Designing a minibinder against Immunity protein 10

The binder covers a stretch of beta strands and neighbouring loops on Immunity protein 10 from Weeksellaceae. This surface offers strand edges for backbone pairing, along with aromatic and charged side chains.

Target sequence: MDITNTAKEIFINDDSLISTSIEEIKFNKDEHGETQIQITISGFSKKSKFSKIGLLFNNIVEFNFYYNSDYIFYNIEAYKLIYFDNQIYLSLDPDESTDDKSENDSDFILAKRLELLL

Starting binder, 68 residues: HNADGVQRAYYPLDPDDPTVVIEIEIDGDTLILRFLRNAEPEIDPNIEFVPPIIEIDPLAGRLRGRQQ

Here is the predicted structure of the unmutated complex.
Amino acid sequence: MDITNTAKEIFINDDSLISTSIEEIKFNKDEHGETQIQITISGFSKKSKFSKIGLLFNNIVEFNFYYNSDYIFYNIEAYKLIYFDNQIYLSLDPDESTDDKSENDSDFILAKRLELLL
Amino acid sequence: HNADGVQRAYYPLDPDDPTVVIEIEIDGDTLILRFLRNAEPEIDPNIEFVPPIIEIDPLAGRLRGRQQ
């Protein structure tokens, strides 16, 4: 399901990504030879309609992740999920001083399309 | 495709729990990061080949890339 311009409204209240866990991040080439990124997320609230989902990012513009032992992002404690300029942006280590995309955001993906996989 | 073989490396994620690791799997153009709990792998940080569009910096613990 394409959620590129609706994603911010989907993951609210009991369906929030807060306190969920990232199980897997997969980088592969699609049928056109372009990189796509899939994040598998679980551990939603028992009141959520979600149990385990995939977030499939296509038409990647940029990404940057830290995975060392000093920063562990596999449990989502904060995030930014923003649609602007026909692009979808997810940061898993956001600069909390602003609600907008920031140069101080970390662990992010910028893409043109996002699909929800159930 | 596994023409270069499948590579797996394991890095510790939690200094207080050695069973909490990240698995980095590389199979051709596919890279998978798995966040594993209760794992008992041999810790092996060595990766011989990285897909061309993904830059791994093990000293910084970073993955990054750009594509238009």

Every structure and binding outcome described here is predicted by computer, not measured. Each candidate is built from the reference, the best design so far, and compared with it. Replacements are always in the binder, and target residues are marked as such.

1. What happens with aspartate in place of Leu31 and leucine in place of Arg37? The candidate ranks far worse, with no reliable pose. Both sit in strand 3, where Leu31 rests on target Phe27, and Arg37 meets target Tyr74 and hydrogen-bonds to target Asn75. Burying a charge against phenylalanine is probably costly, though either replacement could be responsible.

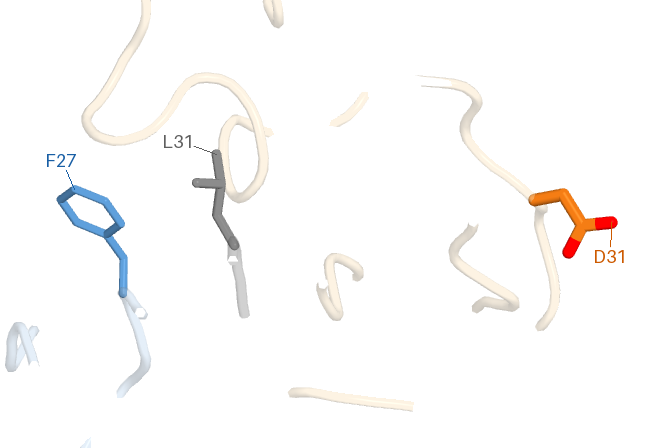
Aspartate in place of Leu31 near target Phe27, overlaid on the reference pose, with the old side chain gray, the new orange and the target blue. In every panel, a dashed line is a polar contact in that particular model; the text follows the consensus of the predictions, so the two can differ.

2. How does the binder fare with tryptophan in place of Thr30 and lysine in place of Arg66? It ranks far worse and cannot be placed with confidence. Thr30 in strand 3 lies against target Lys26 and Asn28, while Arg66 in strand 5 forms a salt bridge with target Glu62. Tryptophan may be too bulky, or lysine may bridge less well.

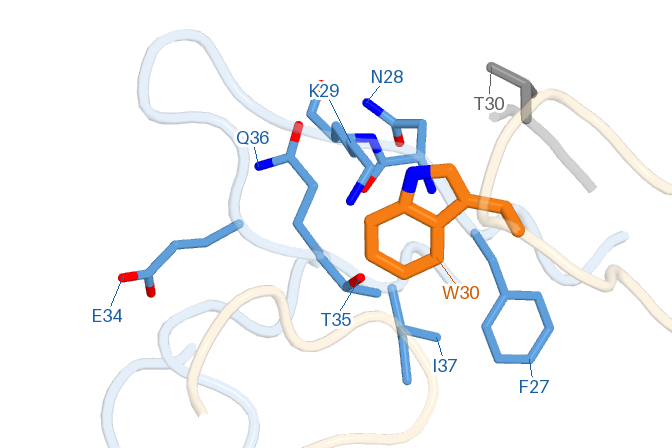
Tryptophan in place of Thr30, overlaid on the reference pose near target Phe27, Asn28 and Lys29.

3. What about arginine in place of Leu13 and valine in place of Thr30? Binding is less likely, by the model, and the pose is uncertain. In the reference, loop residue Leu13 touches target Ile72 and Tyr74, which may suit a nonpolar partner. Valine keeps the shape of Thr30 but lacks its hydroxyl.

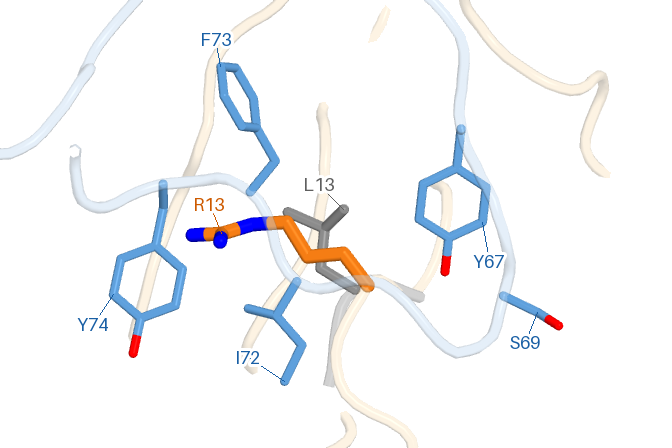
Arginine in place of Leu13, with target Tyr67, Ile72 and Tyr74.

4. What follows from glutamate in place of Ile32, glycine in place of Arg62 and glutamate in place of Gln68? This candidate ranks far worse and has no dependable pose. Ile32 lies against target Glu24 and Lys26, Arg62 hydrogen-bonds to target Tyr66, and the terminal Gln68 only grazes the surface. Repulsion from target Glu24 and a strand loosened by glycine are both plausible causes.

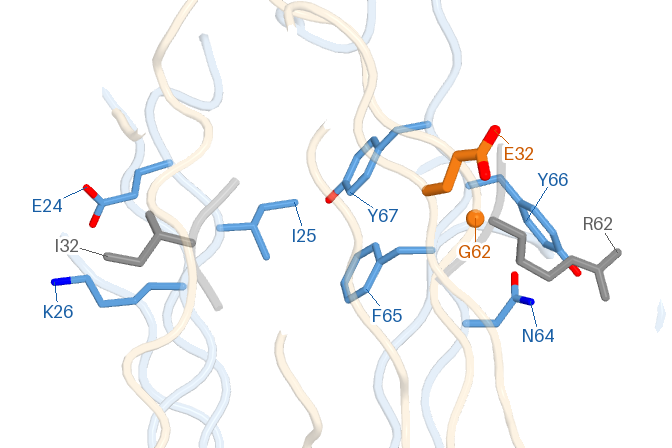
Glycine in place of Arg62 and glutamate in place of Ile32, with target Glu24, Lys26 and Tyr66.

5. What does aspartate in place of Ile53 do? It ranks far better and becomes the reference. This loop position trades contact with target Thr35 for a salt bridge to target Lys29, and binder Leu63 now reaches target Phe63. The lone replacement accounts for the gain, probably by pairing opposite charges.

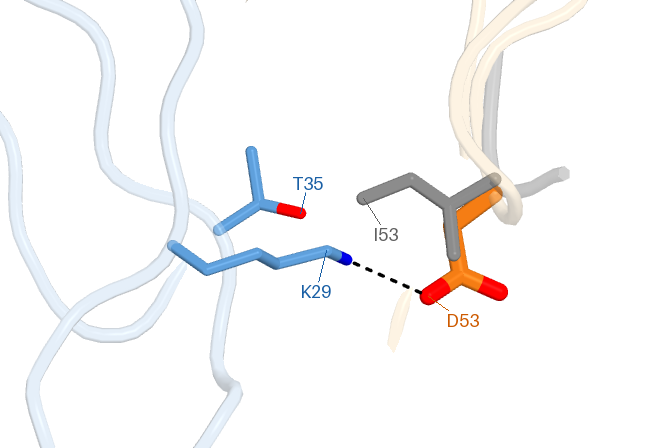
Aspartate in place of Ile53, with target Lys29 and Thr35.

6. How do alanine in place of Pro51 and phenylalanine in place of Gln67 compare? They rank better, and both are kept. In strand 5, Phe67 gives up glutamine's hydrogen bond to target Thr35 but nestles among target Thr35, Ile60, Val61 and Phe63. That largely nonpolar packing may outweigh the loss of the Asp53 salt bridge. Position 51 makes no lasting contact in either form.

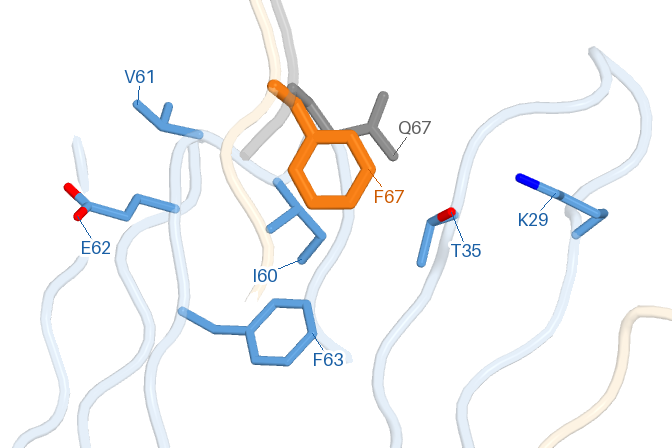
Phenylalanine in place of Gln67, with target Thr35, Ile60, Val61 and Phe63.

7. What comes of serine in place of Asp14 and lysine in place of Leu31? The candidate is far less likely to bind, by the model, and no clear pose emerges. Loop residue Asp14 has no stable contact here, so suspicion falls on position 31, where a charge again replaces the leucine covering target Phe27.

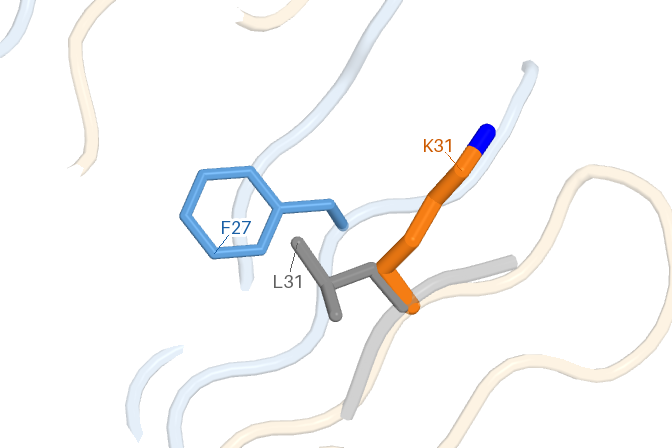
Lysine in place of Leu31, with target Phe27.

8. What if lysine in place of Leu31 comes with proline in place of Arg34 and tyrosine in place of Arg62? The result ranks far worse, without a trustworthy pose. It removes the leucine on target Phe27 and the arginines that meet target Glu24 and Tyr66. Proline, lacking a backbone amide hydrogen, may also distort strand 3.

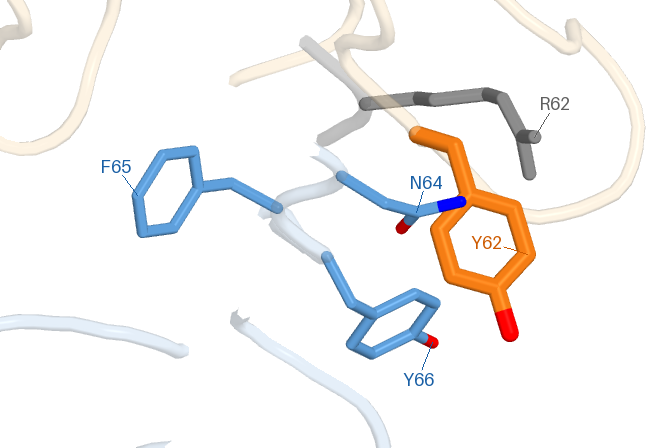
Tyrosine in place of Arg62, with target Asn64, Phe65 and Tyr66.

9. Where do valine in place of Ile22 and valine in place of Leu63 lead? The pair ranks better and carries forward. Val22 in strand 2 stays on target Tyr67. Val63 in strand 5 retains target Phe27 and Phe63 and adds packing against target Phe65 and Tyr67. Compact, strand-favoring valine may let the surfaces settle together, though neither replacement is tested alone.

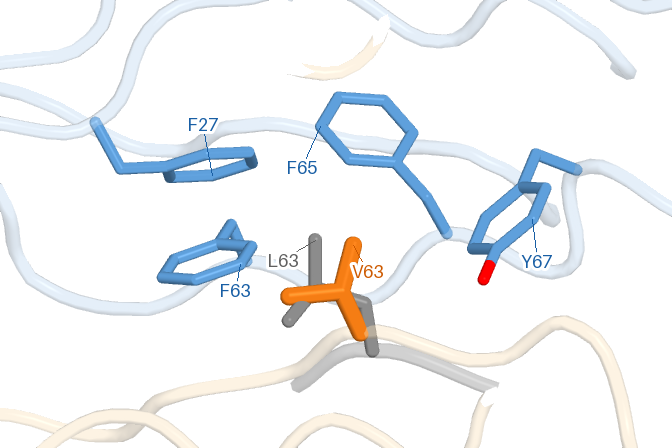
Valine in place of Leu63, with target Phe27, Phe63, Phe65 and Tyr67.

10. What about arginine in place of Val20, tryptophan in place of Ile24 and aspartate in place of Ala51? Binding is more likely, by the model, and this becomes the reference. In strand 2, Arg20 keeps the contact with target Tyr74, while Trp24 leans on and hydrogen-bonds to target Tyr67, which isoleucine only brushes. Asp51 bridges to target Lys29 instead of binder Asp53 doing so, and Asp14 gains a hydrogen bond to target Tyr74. Any of these may contribute.

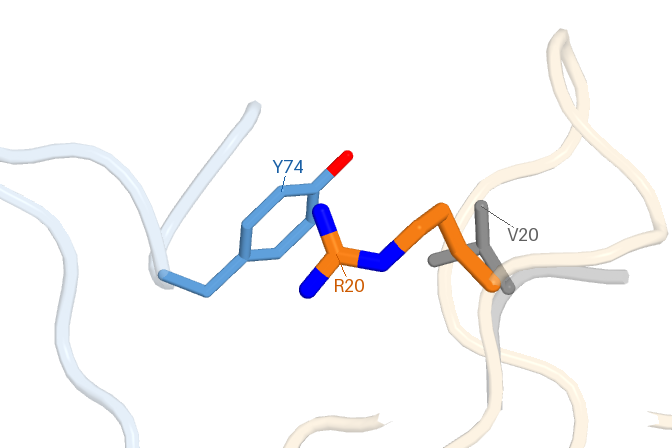
Arginine in place of Val20, with target Tyr74.

11. How do isoleucine in place of Gly61 and isoleucine in place of Val63 fare? They rank worse. Both strand 5 positions keep their backbone bonds, and Ile61 adds packing against target Tyr67. However, that tyrosine loses its contact with binder Val22 and its hydrogen bond with binder Trp24, suggesting crowding.

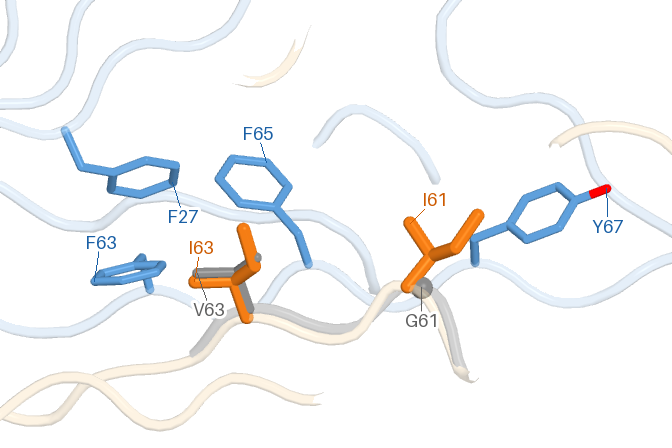
Isoleucine in place of both Val63 and Gly61, with target Phe27, Phe63, Phe65 and Tyr67.

12. What is the effect of leucine in place of Pro58 and leucine in place of Arg64? The ranking is about the same, so the reference stays. Loop position 58 loses only a glancing touch on target Tyr67, and Leu64 lies against target Asn64 as arginine does. The charge there appears dispensable.

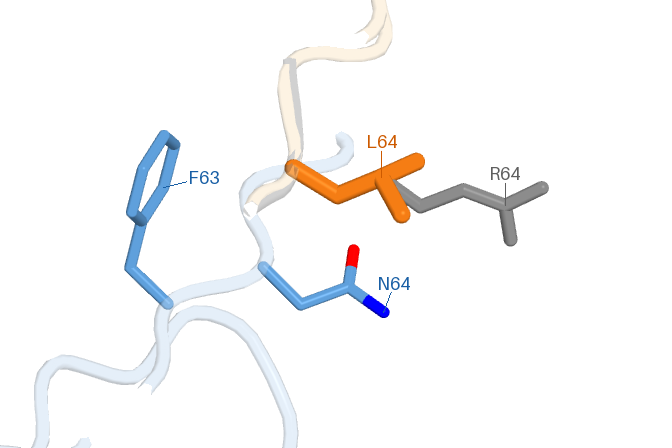
Leucine in place of Arg64, with target Phe63 and Asn64.

13. What happens with phenylalanine in place of Leu13, isoleucine in place of Arg20 and tryptophan in place of Val63? The candidate ranks far worse. Phe13 adds target Ile72, Ile20 stays on target Tyr74, and Trp63 extends to target Phe65, Tyr67 and Phe73. Yet Trp24 loses its hold on target Tyr67, so the large ring at 63 may disrupt the fit despite touching more.

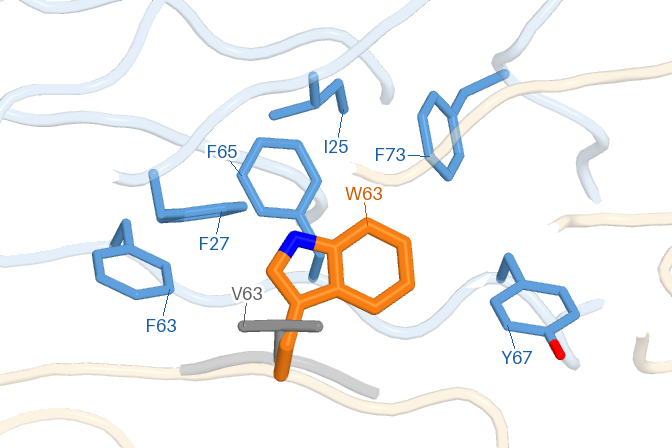
Tryptophan in place of Val63, with target Phe27, Phe63, Phe65, Tyr67 and Phe73.

14. What follows from lysine in place of Leu33, lysine in place of Arg34 and tyrosine in place of Arg62? By the model, binding is far less likely. In strand 3, Lys33 keeps its backbone bond but loses leucine's packing on target Phe27, and Lys34 touches target Glu24 without the salt bridge. Tyr62 meets target Tyr66 more fully, apparently too little to compensate.

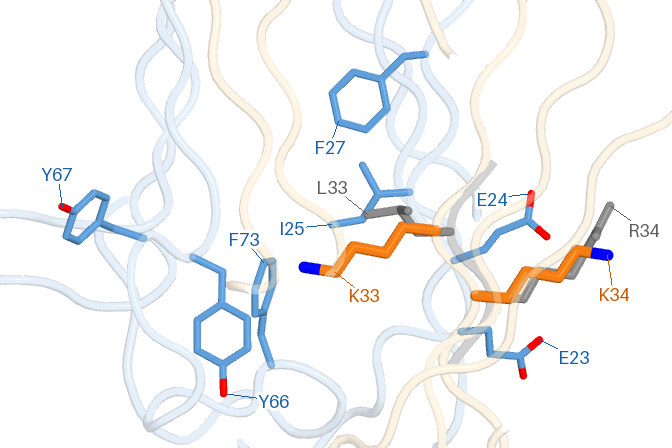
Lysine in place of both Leu33 and Arg34, with target Glu24, Ile25 and Phe27.

15. How about tryptophan in place of Asp14 and valine in place of Ile54? This pair ranks worse. Trp14 exchanges the hydrogen bond to target Tyr74 for contact with target Asp70, Tyr71 and Ile72, while Val54 in strand 4 still touches target Phe63. The lost bond or the smaller valine could be the cause; the contacts do not settle it.

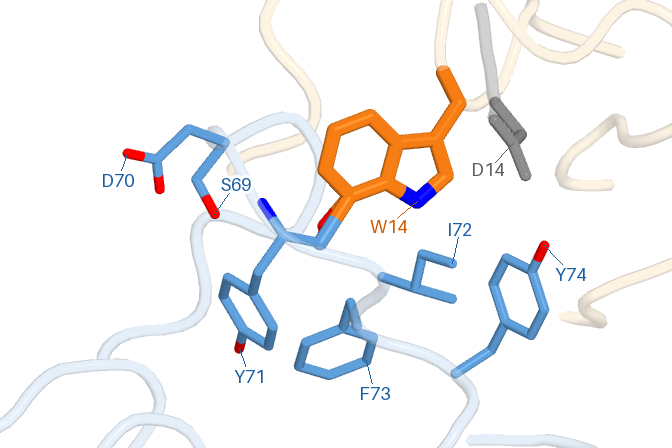
Tryptophan in place of Asp14, with target Asp70, Tyr71, Ile72 and Tyr74.

16. What do threonine in place of Ile32 and glutamine in place of Glu48 do? The candidate ranks about level, and neither is kept. Thr32 holds target Glu24 but leaves target Lys26, and loop position 48 has no regular partner either way. Asp14 and Arg20 lose their contacts with target Tyr74 at no evident cost.

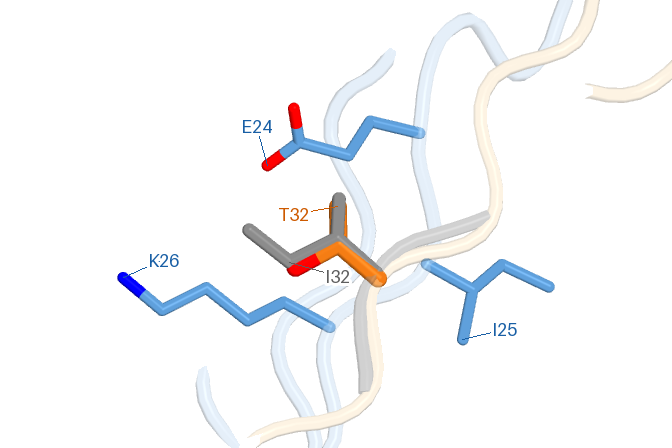
Threonine in place of Ile32, with target Glu24, Ile25 and Lys26.

The best design is candidate 10, which ranks far better than the start and has a confidently predicted interface. It carries Arg20, Val22, Trp24, Asp51, Asp53, Val63 and Phe67.

Its sequence: HNADGVQRAYYPLDPDDPTRVVEWEIDGDTLILRFLRNAEPEIDPNIEFVDPDIEIDPLAGRVRGRFQ

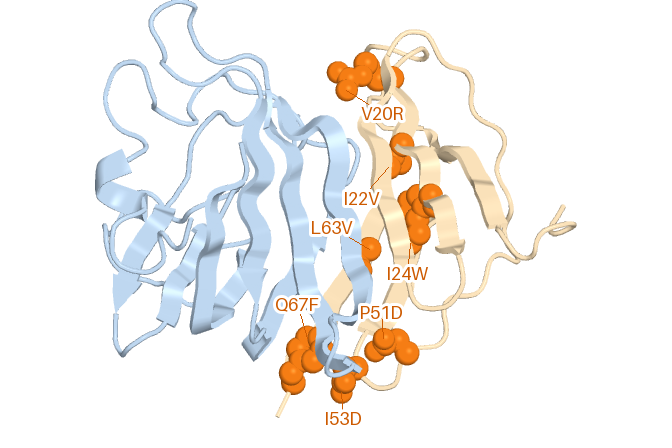
The whole final complex, with the target pale blue, the binder pale orange and side chains that differ from the start as orange spheres.

The predictions favor a binder that pairs backbones along both target edges: strand 3 with target Glu23, Ile25 and Phe27, and strand 5 with target Val61, Phe63, Phe65 and Tyr67. Nonpolar binder side chains cover the aromatic surface, with leucine at 31 and 33, phenylalanine at 35 and 67, and a compact valine at 63. Around them, the favored design sets Trp24 against target Tyr67, an aspartate at 51 or 53 near target Lys29, and arginines at 34 and 66 opposite target Glu24 and Glu62.

Binder positions 32, 48, 58 and 64 appear to tolerate some change. The predictions argue against charge at 31 or 33, proline in strand 3, and extra bulk at 61 or 63, though each of these warnings comes from candidates with several replacements.